The binder, an antibody Fv, covered a surface of a DUF3248 domain-containing protein made up of helices, neighbouring strands and the C-terminal tail.

Target sequence: MDDTLRHQIDLAAFPADVQVTHVPGPGVVLRATREGRGLELQVTPDAQRIYGEGPALSAALAQLKQAAAQGLPEAHPDGSFERLVFIGD

Starting design: VH: QVQLVQSGAEVKKPGASVKVSCKGSGYTFDDRSIHWVRQAPGQRLEWIGEINEKYGKAKYNQKFKGRVTLTVDISASTAYMELSSLRSEDTAVYYCARRSPDATPGSGFAIWGQGTLVTVSS VL: DVVMTQSPLSLPVTPGEPASISCRSSQSSGSRFGLNKLNWYLQKPGQSPQLLIYGDSNRASGVPDRFSGSGSGTDFTLKISRVEAEDVGVYYCMQSQQHPRTFGQGTKVEIK

Backbone model:
């Protein structure tokens, strides 16, 4: 995880028991986890192009934080997490 | 209050082009999108494309590929949709729309223009 | 393109009674793509569409709590707990998970 991304995650101020990591995927994919629960959010390459990488990331982090506050879903039986896709407004 | 105000109705012949304007007021054009949606008489809504108000980057519905061009004039707080090679099936009300400026991204289109009727007939 | 299919297409209602509108997407979000971003709009006669529900179940600002949205996978529902005369118009669902964004055919709600 690069320093810029880590700084943006820190600024979003997730709850202390929520871990946010960058995972492989098209565009930027972020994963929020708490114990055996988790949720991923993909910012698509189109969203990065249309809205700018910084603003798209900021919007995605806000959405991920809001989803975490509502409750992170269980992992799927195969250990994967649900993924939300941000295509823009 | 935030508003989108569109240009007036147009009557065009097949093969012509039309350019519809959408002026924003009550907010400053920001790093969000103006979306364009049309509705033929008695038919469903159909998404045409979007353009970022600040950066001018666009994404189009491929159905209109090559016939639609979206632009913005940020100094005039105005977005434009130009549709070329008009056909009778392009007769529709054309709307611009966006999310509320203070809503989270992905919150749907809370703000709509009043619509612009474009009639294509010989 | 994702096809959104609404039912019923015409819904005559008696004021004070509940109403339910279904919207089905042609493509599953799959096990890796969970929550669908489904919005509901009402177009009253002669007006522009107005946002009712976004993100499957969130009411837009100013929308009465008699409107609720729910759904999972490919199946989504808009419910009106008690229909009022001002609720007449055409209701559209819209998916915002994949380009291009697509709308359902519309459900015309009218007083019988």
């Amino acid at each position: 995880m690069d320093d810029t991304l880590r700084h943006q995650i820190d600024l979003a101020a997730f709850p202390a028991d929520v871990q946010v990591t960058h995972v492989p995927g098209p565009g930027v994919v972020l994963r929020a986890t708490r114990e055996g629960r988790g949720l991923e959010l993909q910012v698509t390459p189109d969203a990065q192009r249309i809205y700018g990488e910084g603003p798209a990331l900021s919007a995605a982090l806000a959405q991920l934080k809001q989803a975490a506050a509502q409750g992170l879903p269980e992992a799927h039986p195969d250990g994967s997490f649900e993924r939300l896709v941000f295509i823009g407004d | 209050q935030v508003q989108l105000v569109q240009s007036g109705a147009e009557v065009k012949k097949p093969g012509a082009s039309v350019k519809v304007s959408c002026k924003g007021s009550g907010y400053t054009f920001d790093d969000r999108s103006i979306h364009w949606v049309r509705q033929a008489p008695g038919q469903r809504l159909e998404w045409i494309g979007e353009i970022n108000e600040k950066y001018g980057k666009a994404k189009y519905n491929q159905k209109f590929k090559g016939r639609v061009t979206l632009t913005v004039d940020i100094s005039a707080s105005t977005a434009y949709m130009e549709l070329s090679s008009l056909r009778s099936e392009d007769t529709a009300v054309y709307y611009c729309a966006r999310r509320s400026p203070d809503a989270t991204p992905g919150s749907g289109f809370a703000i709509w223009g009043q619509g612009t009727l474009v009639t294509v007939s010989s | 393109d994702v096809v959104m299919t609404q039912s019923p297409l015409s819904l005559p209602v008696t004021p004070g009674e509940p109403a339910s509108i279904s919207c089905r997407s042609s493509q599953s979000s799959g096990s890796r793509f969970g929550l669908n971003k489904l919005n509901w709009y009402l177009q009253k006669p002669g007006q522009s569409p107005q946002l009712l529900i976004y993100g499957d179940s969130n009411r837009a600002s100013g929308v009465p709590d008699r409107f609720s949205g729910s759904g999972s996978g490919t199946d989504f529902t808009l419910k009106i707990s008690r229909v009022e005369a001002e609720d007449v118009g055409v209701y559209y669902c819209m998916q915002s998970q994949q380009h291009p964004r697509t709308f359902g055919q519309g459900t015309k709600v009218e007083i019988k």

All structures and changes in binding were computed, not measured. Residues are numbered sequentially along each chain. Binder residues carry a VH or VL label, and unlabelled residues belong to the target. The starting design was the first running best.

## Variant 1

VL p.Phe33Ile changed a residue without steady contact, and VL p.Arg101Lys one that lay against Ile87 and hydrogen-bonded to the Asp89 backbone. The pair was predicted to be inconsequential and was not kept. Lysine retained the bond but lost Ile87, while isoleucine reached Gln70, so gains may have offset losses.

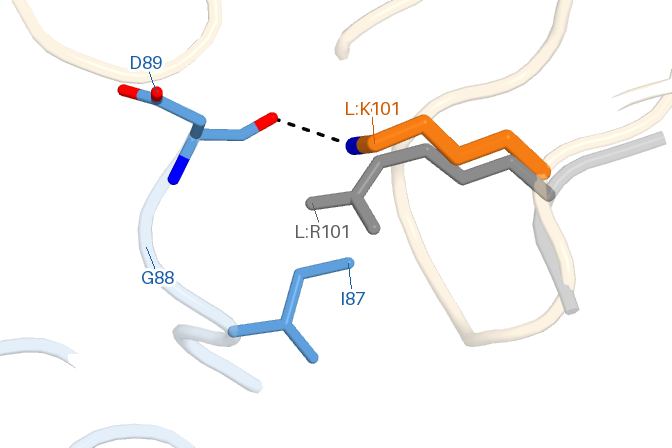
VL p.Arg101Lys is shown with the old side chain gray, the new one orange and target Ile87, Gly88 and Asp89 blue. Here and below, any dashes link polar atoms that lie close in one sampled model; the description keeps to bonds found in a majority of the models.

## Variant 2

VH p.Ala58Tyr altered a residue whose backbone bonded to Arg49, and VL p.Arg32Ile one that grazed Glu82. The variant was modelled as a weaker binder than the running best. Neither new residue held a contact, and the pose shifted, separating VH Ser33 from Tyr51. Losing the Arg49 bond may have contributed.

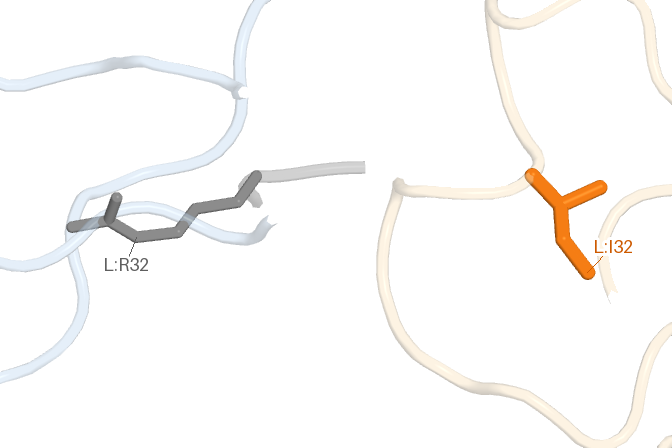
VL p.Arg32Ile is shown with the old binder laid onto the new pose and no target residue near enough to draw.

## Variant 3

VH p.Arg32Asn replaced a residue resting on Asp89, while VL p.Ser31Asp and VL p.Arg32Gly changed residues that brushed His76 and Glu82, respectively. The predicted interaction lost much of its strength, and no reliable pose emerged. All three made the binder more negative, which may have suited this acidic target poorly.

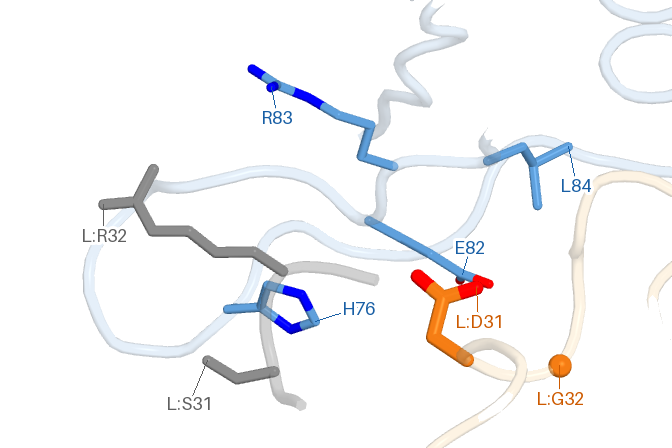
VL p.Arg32Gly and VL p.Ser31Asp are laid onto the earlier pose near target His76, Glu82, Arg83 and Leu84.

## Variant 4

VH p.Asp31Leu, p.Tyr55Val and p.Lys57Ile were combined. The aspartate had skimmed Tyr51 and Pro55, the tyrosine had pressed against Tyr51, and the lysine had lain along Arg49 and Ile50. The mutations greatly reduced predicted binding, leaving the pose uncertain. Shorter, branched side chains may have failed to span this surface.

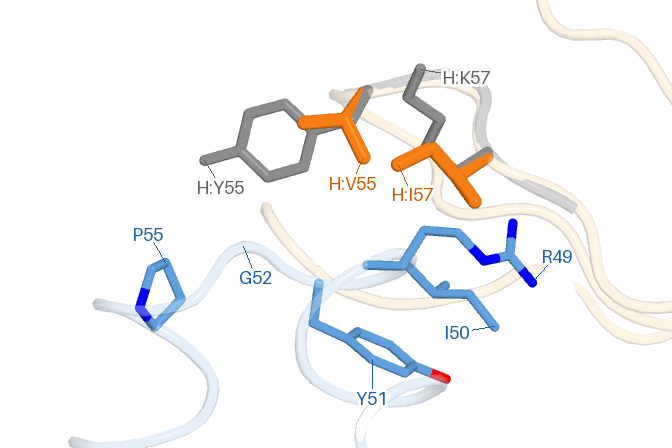
VH p.Lys57Ile and VH p.Tyr55Val are laid onto the earlier pose near target Arg49, Ile50 and Tyr51.

## Variant 5

VH p.Asn52Trp replaced a residue that touched Ile50 and bonded to its backbone, and VH p.Gly106Lys one that bordered Gln63, Gly88 and Asp89. Computed binding came out far weaker, with no dependable pose. Either larger side chain could have crowded the interface.

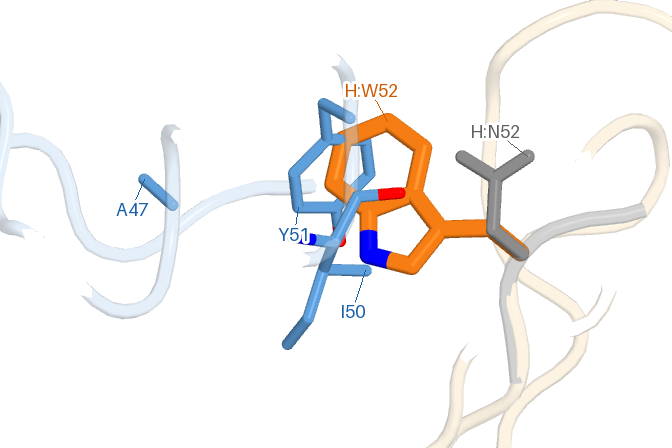
VH p.Asn52Trp is laid onto the earlier pose near target Ala47, Ile50 and Tyr51.

## Variant 6

VL p.His99Leu removed a ring that rested on Ile87. It was predicted to be highly detrimental. The binder could not be placed reliably, suggesting that hydrophobicity did not substitute for histidine's shape or polarity.

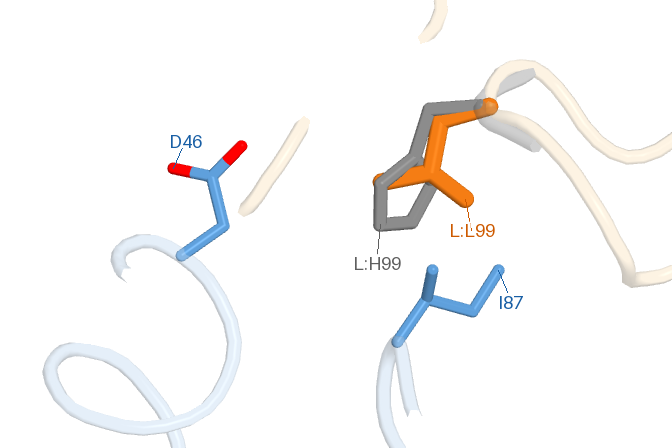
VL p.His99Leu is laid onto the earlier pose near target Asp46 and Ile87.

## Variant 7

VL p.Arg101Trp replaced the arginine that engaged Ile87 and the Asp89 backbone. This variant was by far the weaker predicted binder, and its pose was unresolved. Since lysine had been tolerated in variant 1, the tail probably favored a flexible, positive hydrogen-bond donor here.

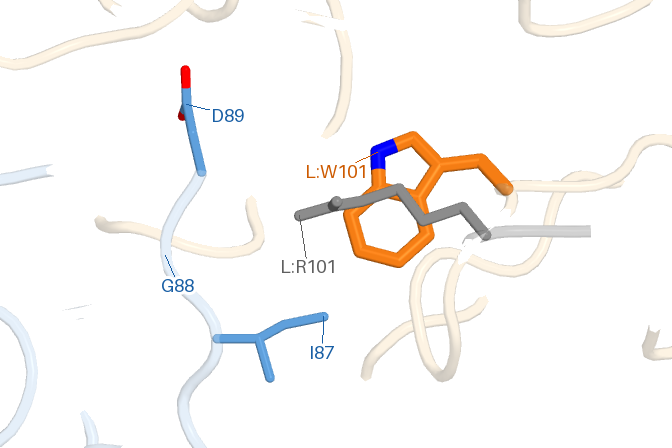
VL p.Arg101Trp is shown beside target Ile87, Gly88 and Asp89.

## Variant 8

VL p.Gln98Gly removed a side chain that only grazed Ile87. The modelled interaction lost considerable strength and had no trustworthy pose. So slight a contact did not explain the loss, although glycine may have loosened CDR-L3.

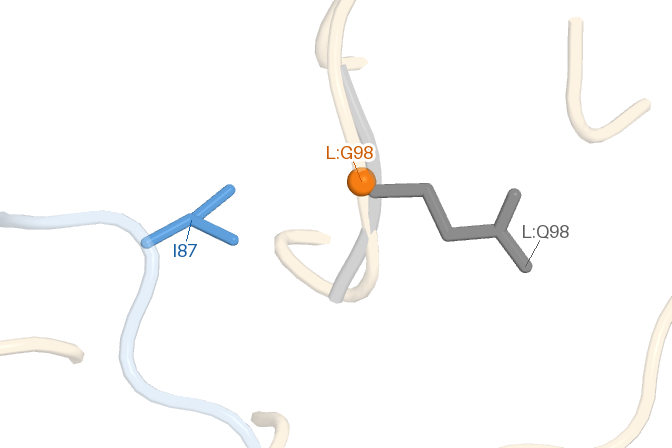
VL p.Gln98Gly is laid onto the earlier pose near target Ile87.

## Variant 9

VH p.Tyr55Ile changed a residue lying against Tyr51, and VL p.Ser31Thr one just reaching His76. They did essentially nothing to predicted binding and were not retained. Isoleucine still covered Tyr51 and threonine brushed Glu82, suggesting that VH position 55 did not require an aromatic ring.

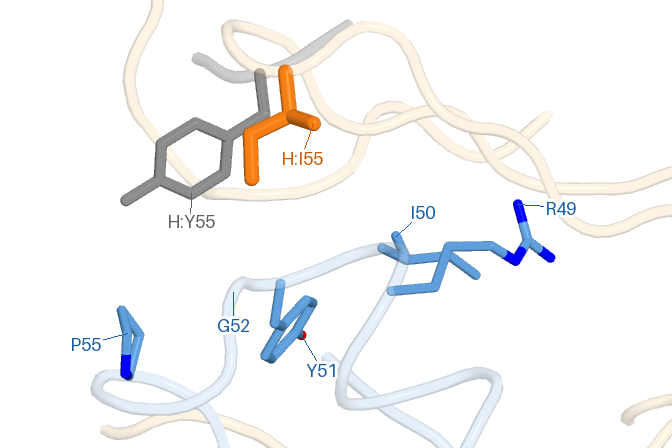
VH p.Tyr55Ile is shown beside target Ile50, Tyr51 and Gly52.

## Variant 10

VH p.Ser33Asn altered a serine that nestled against Tyr51, hydrogen-bonded to it and bound Asp89 through its own backbone. VL p.Gln97Phe changed a residue skimming Val85 and Ile87. Predicted binding came out far weaker, without a reliable pose. One or both sites may have lacked room for a larger residue.

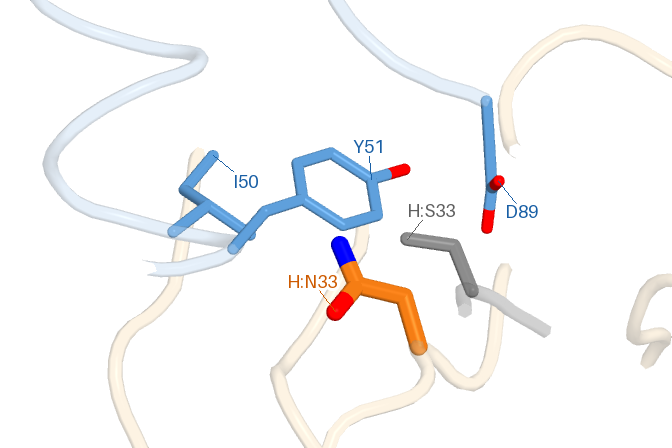
VH p.Ser33Asn is shown beside target Ile50, Tyr51 and Asp89.

## Variant 11

VH p.Asp31Ser changed a residue bordering Tyr51 and Pro55, VH p.Asn52Ala one bonded to the Ile50 backbone, and VL p.Gly34Phe one without steady contact. The set was predicted to be strongly detrimental. No dependable pose was available to explain this, though replacing glycine might have strained CDR-L1.

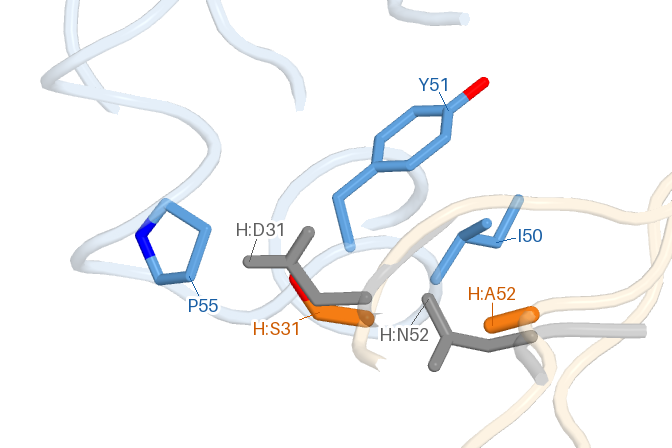
VH p.Asn52Ala and VH p.Asp31Ser are shown beside target Ile50, Tyr51 and Pro55.

## Variant 12

VH p.Asn52Gly removed the side chain that engaged Ile50, and VL p.Phe33Tyr added a hydroxyl to a ring without steady contact. The variant was the stronger predicted binder and became the running best.

The tyrosine settled against Leu39, Pro73 and Glu82, a partly hydrophobic, partly charged patch that plausibly suited a ring with a polar tip. Glycine hardly reached Ile50, but VH Glu50 now lay against that residue. The VH Gly106 backbone gained a bond to Asp89 as that of VH Ser33 lost its own. Neither mutation could be credited alone.

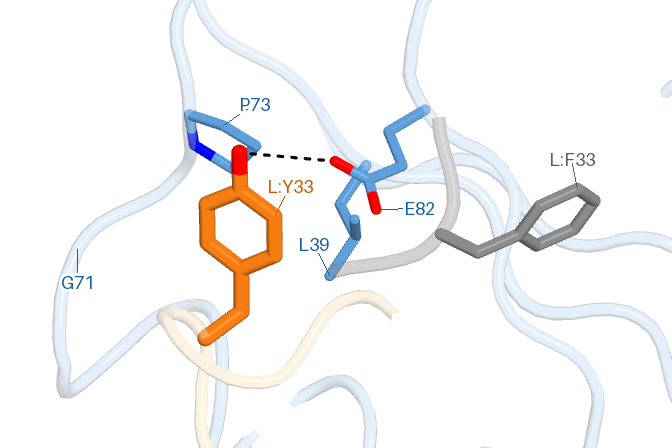
VL p.Phe33Tyr is shown near target Leu39, Pro73 and Glu82, with the old binder laid onto the new pose.

## Variant 13

VH p.Asp31Ile replaced a residue now resting on Pro55, VH p.His35Arg one grazing Tyr51 and Asp89, and VH p.Ile51Met one brushing Ile50. The computed interaction lost much strength against the running best, and the pose was uncertain. Arginine may have been too long to fit near Asp89, despite its complementary charge.

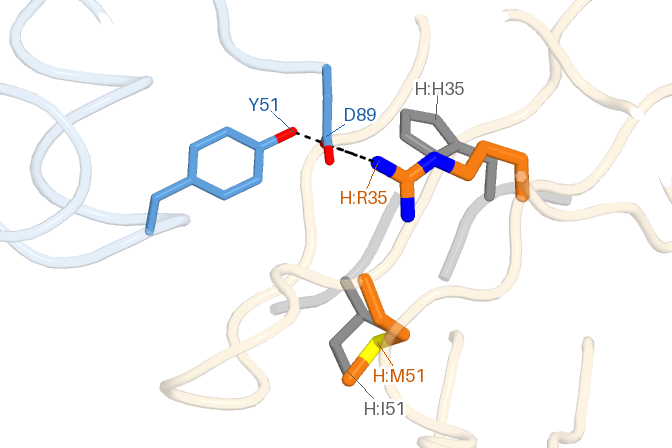
VH p.His35Arg and VH p.Ile51Met are shown beside target Tyr51 and Asp89.

## Variant 14

VH p.Arg32Ser shortened a residue that by now only skirted Tyr51, Ala59 and Asp89. It improved predicted binding and was carried forward. Serine hydrogen-bonded to Asp89, and the gain probably reflected that bond, relief from arginine's bulk, or both.

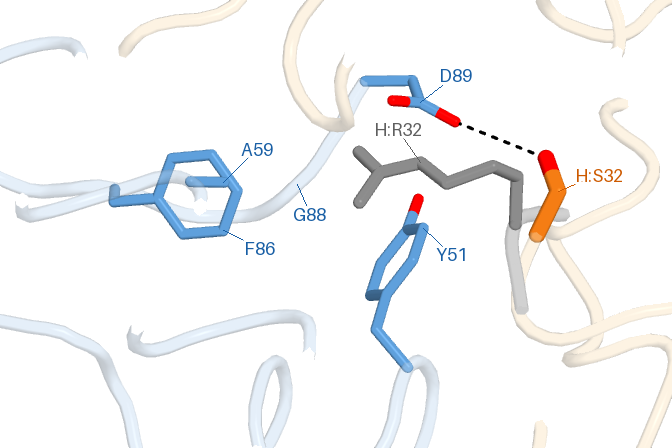
VH p.Arg32Ser is shown beside target Tyr51, Ala59 and Asp89.

## Variant 15

VL p.Ser31Tyr enlarged a residue that lightly touched Leu84. Modelled binding came out about equal to the running best, which stood. The new ring covered Leu39, Ala67, Pro73 and Leu84, but VL Tyr33 lost Pro73, so the tyrosines may have competed for the same patch.

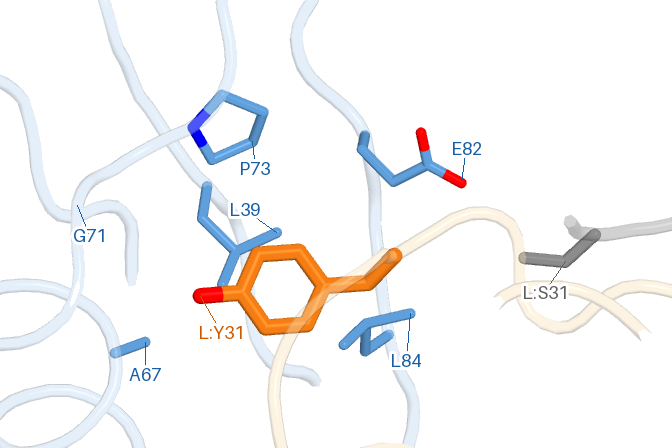
VL p.Ser31Tyr is shown near target Leu39, Ala67, Pro73 and Leu84, with the old binder laid onto the new pose.

## Variant 16

VH p.Phe109Leu changed a ring lying against Asp89, and VL p.Lys37Pro a residue in marginal contact with Gln63, Phe86 and Gly88. The pair was predicted to be inconsequential and was set aside. Leucine only grazed Asp89 and proline held no contact, but a new bond from VL Arg101 to the Ile87 backbone may have compensated.

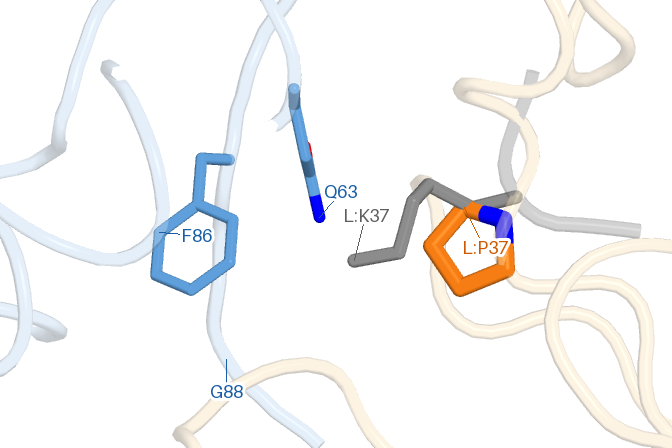
VL p.Lys37Pro is shown beside target Gln63, Phe86 and Gly88.

## Variant 17

VH p.Ser32Gly removed the serine bonded to Asp89, VH p.Thr104Pro changed a residue brushing Asp89, and VL p.Asn36Gly one without steady contact. The variant was modelled as the stronger binder and became the running best.

Neither glycine held the target, and the proline still only brushed Asp89. Elsewhere, VH His35 gained a bond to Asp89 and VH Pro105 met Tyr51 and Pro55. In exchange, VH Ser33 lost its bond to Tyr51, VL Gln97 its bond to the Val85 backbone, and VL His99 its packing against Ile87. The benefit was probably indirect, arising from altered loop shapes, and could not be assigned to one mutation.

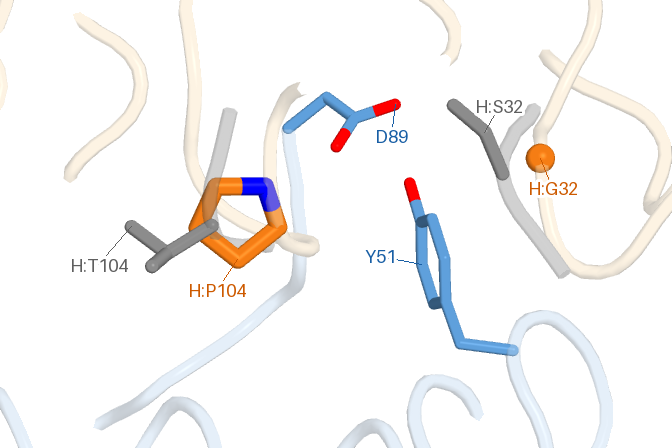
VH p.Ser32Gly and VH p.Thr104Pro are shown beside target Tyr51 and Asp89.

## Variant 18

VH p.Ala103Gly changed a residue without steady contact, VL p.Gly34Ala one whose backbone bonded to Gln66, and VL p.Leu35Pro one seated among Leu39, Gln63, Ala67 and Leu84. The predicted interaction lost strength against the running best. Alanine met Leu84 and proline met Gln66, which probably did not replace leucine's broader coverage. VH His35 also lost its Asp89 bond, and VH Pro105 left Tyr51 and Pro55.

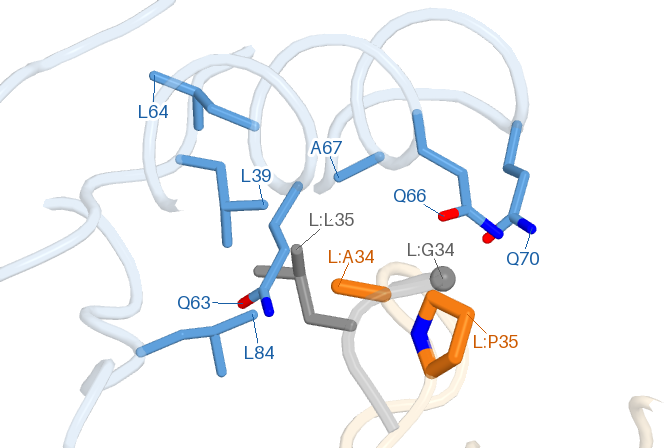
VL p.Leu35Pro and VL p.Gly34Ala are shown beside target Leu39, Gln63, Gln66, Ala67 and Leu84.

## The overall best and the target's preferences

Variant 17 was the overall best, with far stronger predicted binding than the start. Relative to the starting design, it carried VH p.Arg32Gly, p.Asn52Gly and p.Thr104Pro, together with VL p.Phe33Tyr and p.Asn36Gly.

Final design: VH: QVQLVQSGAEVKKPGASVKVSCKGSGYTFDDGSIHWVRQAPGQRLEWIGEIGEKYGKAKYNQKFKGRVTLTVDISASTAYMELSSLRSEDTAVYYCARRSPDAPPGSGFAIWGQGTLVTVSS VL: DVVMTQSPLSLPVTPGEPASISCRSSQSSGSRYGLGKLNWYLQKPGQSPQLLIYGDSNRASGVPDRFSGSGSGTDFTLKISRVEAEDVGVYYCMQSQQHPRTFGQGTKVEIK

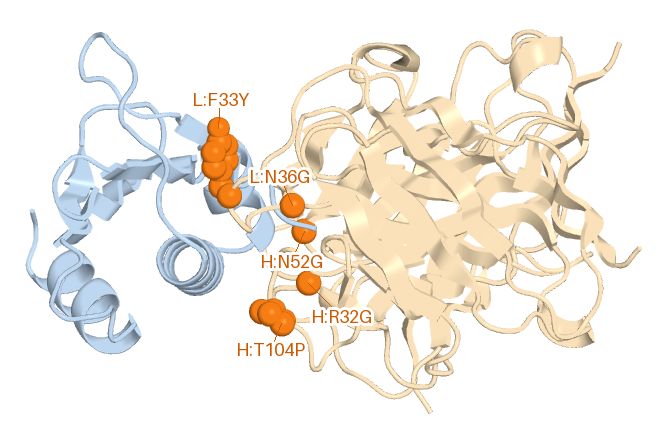
The final complex is shown with the target pale blue, the binder pale orange and side chains that differ from the start as orange spheres.

The predictions favored surrounding the target's acidic tail with positive charges and hydrogen-bond donors. In the confidently modelled final interface, Asp89 formed a salt bridge with VH Arg99 and hydrogen bonds with VH His35 and the VH Gly106 backbone, while VL Ser96 and VL Arg101 held the tail's backbone.

Along the helices, they favored compact residues against Tyr51 (VH Ser33 and VH Pro105), a hydrogen-bond acceptor for it (VH Glu50), and long lysines, with VH Lys57 along Arg49 and Ile50 and VH Lys59 paired with Asp46. The VH Ala58 backbone secured Arg49. The hydrophobic patch around Leu39 and Leu84 suited VL Tyr33 and VL Leu35, and a further tyrosine added no predicted benefit.

Small residues were favored at VH position 32, as was glycine at VH position 52 when paired with VL Tyr33. The clearest changes to avoid, each predicted to be very costly alone, were VL p.Gln98Gly, p.His99Leu and p.Arg101Trp in CDR-L3. Less certainly, because the mutations came in combination, the predictions disfavored extra bulk near Ile50, Tyr51 and Asp89, added negative charge, and proline at VL position 35.